Engineer: The target is a YezG family immunity protein from Xanthomonas, possibly one domain of it: MKSDNEIYNEIASILVDAAPADAEKLKINAEMKHGDDHCKSVYYYENKDGHEDWFIPNGKDINEKIMDLLIDLRRYFRLNNLFKDGSPWVAISMVIDINKSKVYSDFFYE

The starting minibinder is: MKRLDDGKAEVSLWELREGPERFEADVLVKENGKLKAIVINVVAEDEEDAEEYVKEILEDYYGEEVELVIVN

Backbone model:
Amino acid sequence: MKSDNEIYNEIASILVDAAPADAEKLKINAEMKHGDDHCKSVYYYENKDGHEDWFIPNGKDINEKIMDLLIDLRRYFRLNNLFKDGSPWVAISMVIDINKSKVYSDFFYE
Amino acid sequence: MKRLDDGKAEVSLWELREGPERFEADVLVKENGKLKAIVINVVAEDEEDAEEYVKEILEDYYGEEVELVIVN
Repeated sequence: MKSDNEIYNEIASILVDAAPADAEKLKINAEMKHGDDHCKSVYYYENKDGHEDWFIPNGKDINEKIMDLLIDLRRYFRLNNLFKDGSPWVAISMVIDINKSKVYSDFFYE
Repeated sequence: MKRLDDGKAEVSLWELREGPERFEADVLVKENGKLKAIVINVVAEDEEDAEEYVKEILEDYYGEEVELVIVN
């Protein structure tokens, strides 16, 4: 089973390869509720001038791969008893700072 | 399969991918006067169930306060 850090890094790698070429930061907001049967994703990028806009990742099956990785991440949390009060998070926000090679994540509960 | 044209949003299922129970919809939504694209991936038994589920998800997340824009 992949660790949480391996999952964050894999998501970041996929998105960096699929994002606009001038991006310096990427953001993903993904909402899944409590099941593994849907994922609503919104992606944003920010360039060096501070311009922010949405994008659709460029590539085959990117969003499906991201959903599968998020399902795996929630499984990792479940198996390691990492959920707040035992209830799964319903959404995640990730920020990828490309220049610093840093990934930041926040989890949202109902 | 038909595109929805309700004057508020366009939901296009991308070409249905071969594979069990996975579907993807790209949706344009208008929030606070600005357009953005969202992606909805669903698990469903077939295209008809997927389209219905995507509509339910859009209703749940965006309700009546978000103007959904149809784009050809």

Analyst: All structures and outcomes here come from a prediction model, not from measurements.

Engineer: What do Ala37→Thr and Asn41→Phe do in the binder's third strand?

Analyst: This design is expected to be a weaker binder. Thr37 touches the target's Trp54 and Ile56, as alanine does. Phe41 keeps the backbone hydrogen bond to the target's Cys39, but its ring lies against Glu64 and Met67, whereas asparagine meets Asn63. Either added bulk or the lost polar pairing could be responsible.

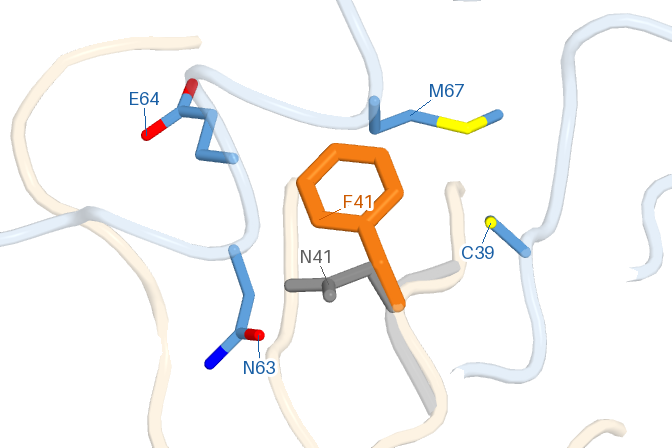
Asn41→Phe near the target's Cys39, Asn63, Glu64 and Met67, with the old side chain gray, the new one orange and target residues blue. These views use one predicted model apiece and draw its polar contacts as dashes; the discussion ignores those that don't recur across predictions.

Engineer: And Val43→Asp, further along that strand?

Analyst: The prediction is essentially unchanged. Both residues touch the target's Asp37 and share a backbone hydrogen bond with it, which probably matters more than the side chain.

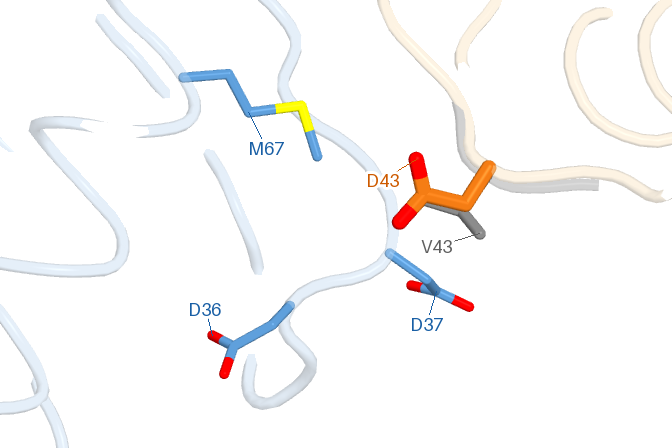
Val43→Asp beside the target's Asp36, Asp37 and Met67.

Engineer: What about Arg22→His in the second strand?

Analyst: It comes out level with the parent sequence. Histidine still touches the target's Glu64 but loses arginine's salt bridges to Glu64 and Asp68, so those appear dispensable.

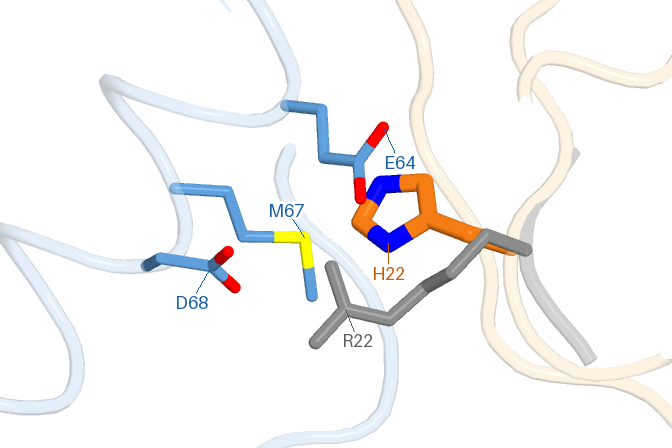
Arg22→His with the target's Glu64, Met67 and Asp68.

Engineer: How do Lys36→Tyr and Ile38→Glu fare in the third strand?

Analyst: By the model, binding is about as likely as before. Tyr36 keeps lysine's contact with the target's Trp54 and adds Val42. Glu38 meets the target's Lys40 and Val42, like isoleucine, and forms a salt bridge with Lys40. That gain may be offset by the cost of shedding water from the charges.

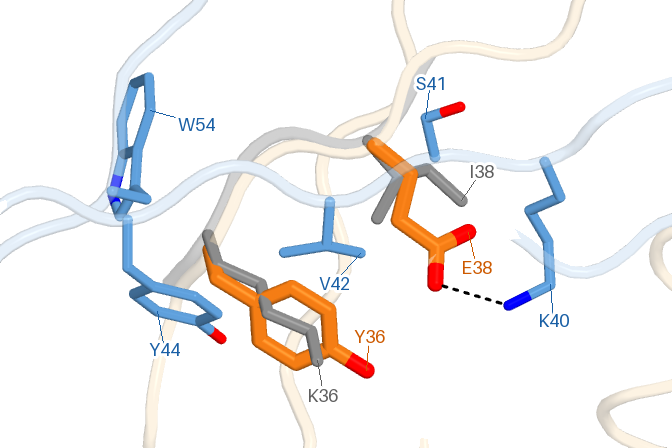
Ile38→Glu and Lys36→Tyr with the target's Lys40, Ser41, Val42, Tyr44 and Trp54.

Engineer: What happens with Ala37→Gly alone?

Analyst: It is expected to be a stronger binder, and becomes the parent sequence. Alanine rests against the target's Trp54 and Ile56; glycine only grazes them and Val42, while the binder's Val39 now reaches Ile56. Removing the methyl group may let the strand settle closer, consistent with the setback in the design containing the larger threonine.

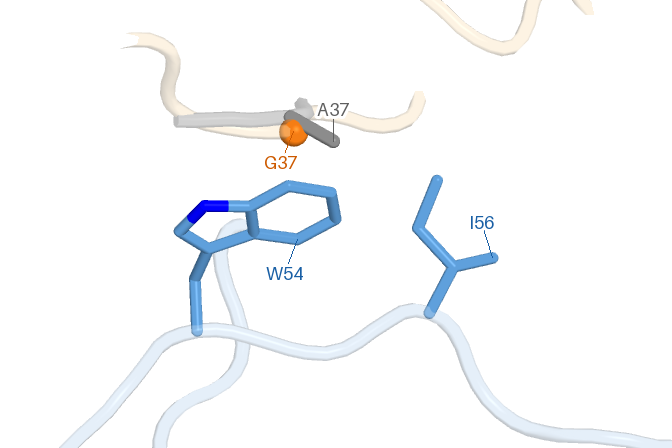
Ala37→Gly next to the target's Trp54 and Ile56.

Engineer: And Glu18→Leu, in a binder loop?

Analyst: The predicted outcome hardly moves. Neither residue makes lasting contact with the target in this pose.

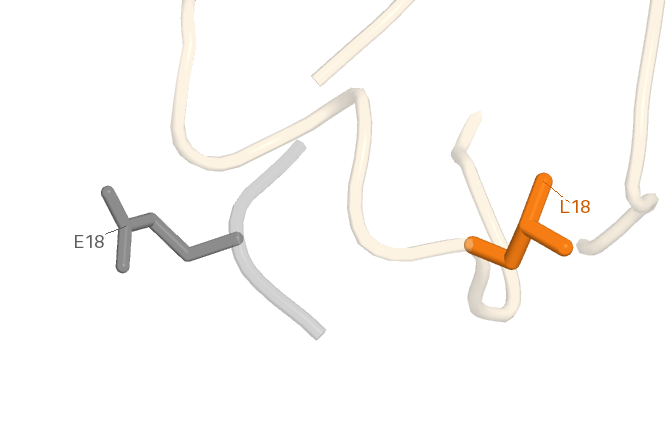
Glu18→Leu, with the old binder overlaid on the new pose and no target residue near enough to draw.

Engineer: What does Tyr53→Gln do in the binder's helix?

Analyst: It comes out about even in the prediction. Tyrosine lies against the target's Asp37 and His38 and hydrogen-bonds to both, while glutamine merely brushes Asp37. The contacts don't explain why that loss costs so little.

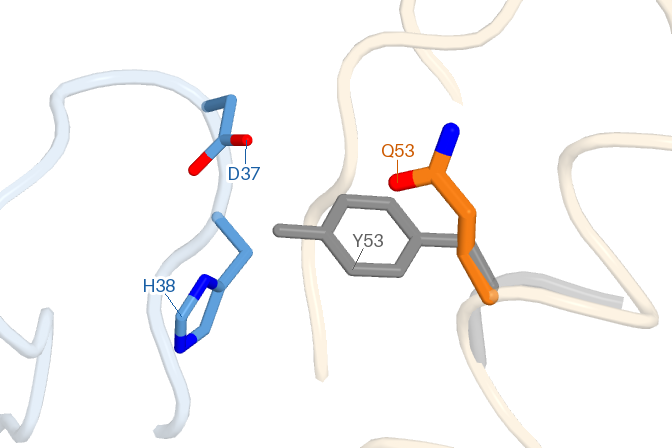
Tyr53→Gln near the target's Asp37 and His38.

Engineer: How about Lys30→Arg in the second strand?

Analyst: No real difference is predicted. The charge is conserved, and neither side chain engages the target consistently.

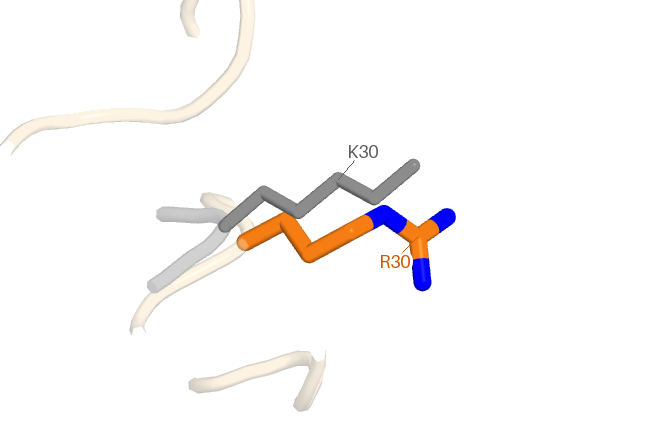
Lys30→Arg, with no target residue close enough to show.

Engineer: What if Arg22→Leu is paired with Val43→Ala?

Analyst: The design is expected to bind about as well as the parent sequence. Leu22 trades the salt bridges for contact with the target's Met67 while still touching Glu64. Ala43 keeps valine's contact and backbone bond with the target's Asp37. Both positions again look tolerant.

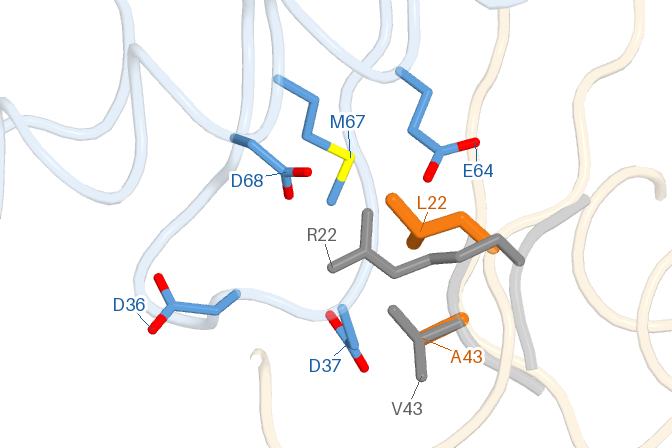
Arg22→Leu and Val43→Ala with the target's Asp36, Asp37, Glu64, Met67 and Asp68.

Engineer: And Val39→Met with Val43→Ile, both in the third strand?

Analyst: This pair comes out behind in the prediction. The backbone bonds to the target's Ser41 and Asp37 persist. Met39 extends beyond the target's Ile56 and Asn63 to Tyr43 and Pro57, and Ile43 adds Met67. Larger side chains may crowd the paired strands, though neither change is isolated.

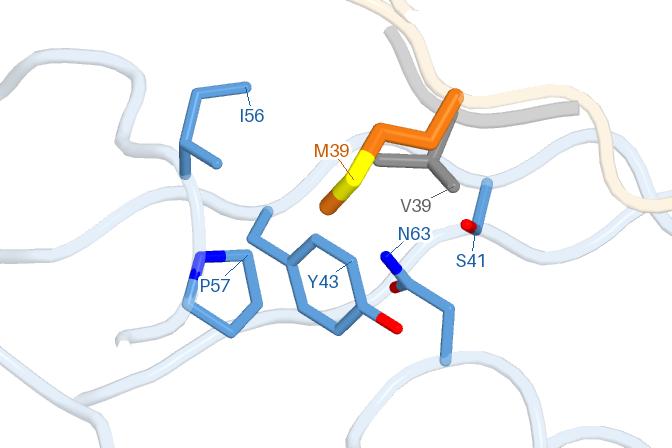
Val39→Met among the target's Ser41, Tyr43, Ile56, Pro57 and Asn63.

Engineer: What about Val42→Ile in that strand, with Tyr62→Trp in the helix?

Analyst: By the model, it is no more or less likely to bind. Either residue at 42 only skims the target's Asp37 and His38, and Trp62 loses tyrosine's faint contact with Lys40. Elsewhere, gains and losses may cancel: the binder's Arg17 forms a salt bridge with the target's Glu64, while the binder's Tyr61 leaves Glu31 and Lys33.

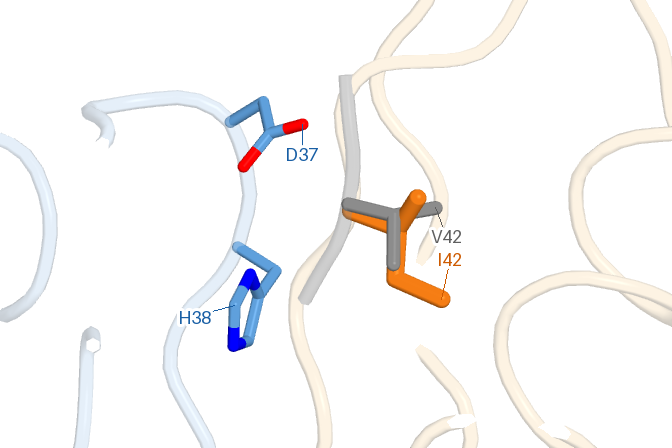
Val42→Ile beside the target's Asp37 and His38.

Engineer: How does Arg17→Tyr in the loop do alongside Lys36→Asn?

Analyst: The prediction stays roughly where it is. Neither residue at 17 has a stable contact. The shorter Asn36 keeps the target's Trp54 and gives up Val42, apparently at little cost.

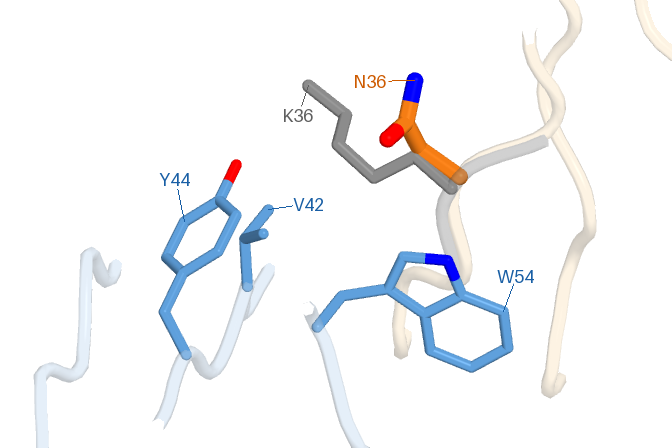
Lys36→Asn near the target's Val42, Tyr44 and Trp54.

Engineer: And reversing the charge with Lys36→Glu?

Analyst: It ties with the parent sequence in the prediction. Glutamate retains the target's Val42 and Trp54 and adds a hydrogen bond to Tyr44. A positive charge seems unnecessary here.

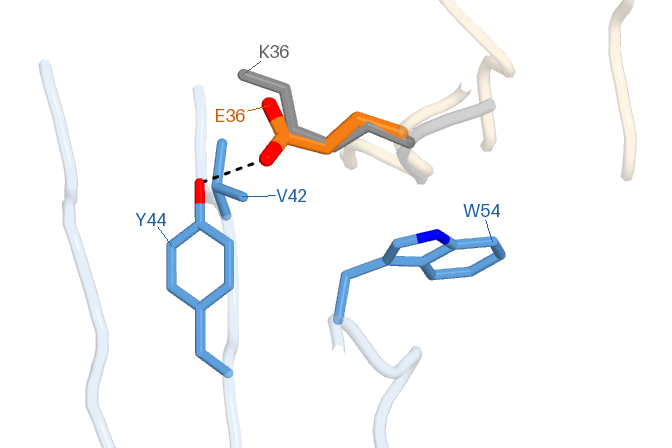
Lys36→Glu with the target's Val42, Tyr44 and Trp54.

Engineer: What does Leu28→Val do in the second strand?

Analyst: Expected binding is much the same. Valine scarcely reaches the target's Trp54, which leucine rests against, and the binder's Lys36 also loses that ring. Covering it closely appears optional.

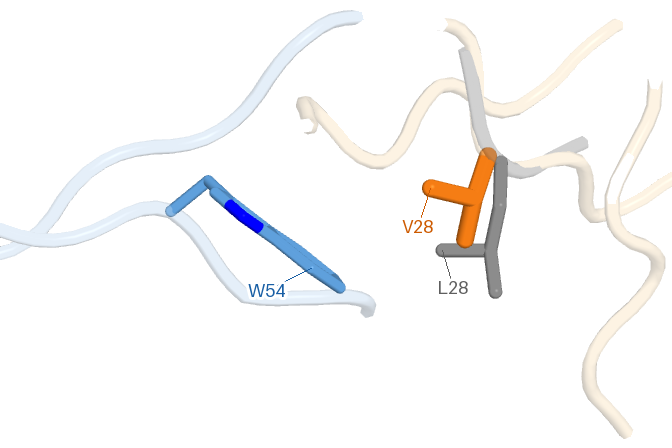
Leu28→Val next to the target's Trp54.

Engineer: What about Arg17→Glu in the loop with Tyr61→His in the helix?

Analyst: This design comes out far ahead in the prediction and becomes the parent sequence. Tyr61 touches the target's Glu31, Lys33 and Lys40 and hydrogen-bonds to His38. The smaller His61 engages only Lys40, now with a hydrogen bond, plausibly accepted by a ring nitrogen. Position 17 has no lasting contact before or after, but the binder's neighboring Leu16 and Glu18 now reach the target's Glu64, although this puts Glu18 near like charges on Asp61 and Glu64. A better helix fit, a repositioned loop or both could explain the gain.

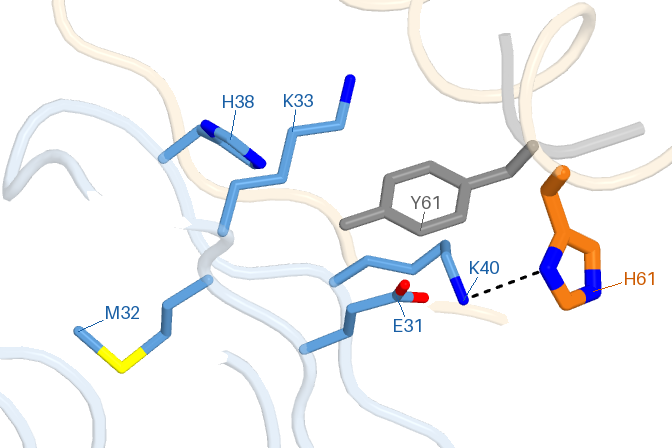
Tyr61→His with the target's Glu31, Met32, Lys33, His38 and Lys40.

Engineer: And Glu18→Leu on this parent sequence, together with Lys36→Ile?

Analyst: By the model, it is far less likely to bind. Leu18 still touches the target's Glu64 and removes the like-charge pairing. Ile36 only grazes the target's Val42, Tyr44 and Trp54, whereas lysine lies against Val42. The binder's Ile57 also loses contact with the target's Lys40, and His61 loses its hydrogen bond to it, suggesting a wider shift. Leu18 is neutral in the earlier design, but the loop is away from the target there, so neither change can be singled out.

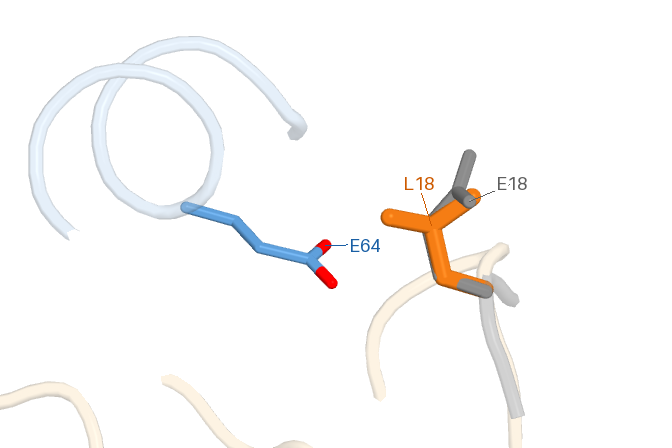
Glu18→Leu beside the target's Glu64.

Engineer: Which design is best overall?

Analyst: The one carrying Arg17→Glu, Ala37→Gly and Tyr61→His, which comes out far ahead of the start with a confidently predicted interface: MKRLDDGKAEVSLWELEEGPERFEADVLVKENGKLKGIVINVVAEDEEDAEEYVKEILEDHYGEEVELVIVN

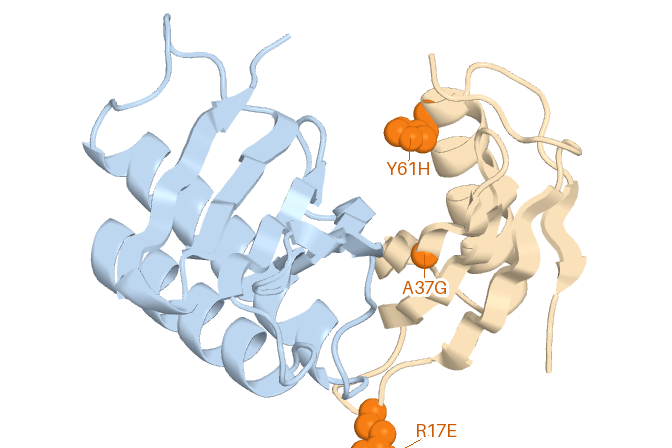
The final complex, with the target pale blue, the binder pale orange and side chains that differ from the start as orange spheres.

Engineer: What does this target want from a binder?

Analyst: The predictions favor strand pairing, with backbone bonds from binder positions 39, 41 and 43 to the target's Ser41, Cys39 and Asp37, and from 35 to Trp54. Along that strand they favor glycine at 37, the clearest single gain, and retaining compact Val39 and polar Asn41. Binder Glu24 hydrogen-bonds to the target's Asn63, and Ile38 and Ile40 lie against Lys40, though none is varied alone.

In the helix, the favored design has His61 bonding to the target's Lys40, supported by Ile57, and Asp60 pairing with Lys33. The gain with His61 is seen only alongside Glu17.

Binder positions 22, 28 and 53 tolerate losing contacts, and extra contacts at 36 and 38 bring no predicted benefit. The combinations to avoid are Thr37 with Phe41, Met39 with Ile43, and especially Leu18 with Ile36. The first two suggest keeping bulk off the paired strand, and the last suggests protecting the helix's contacts with the target's Lys40.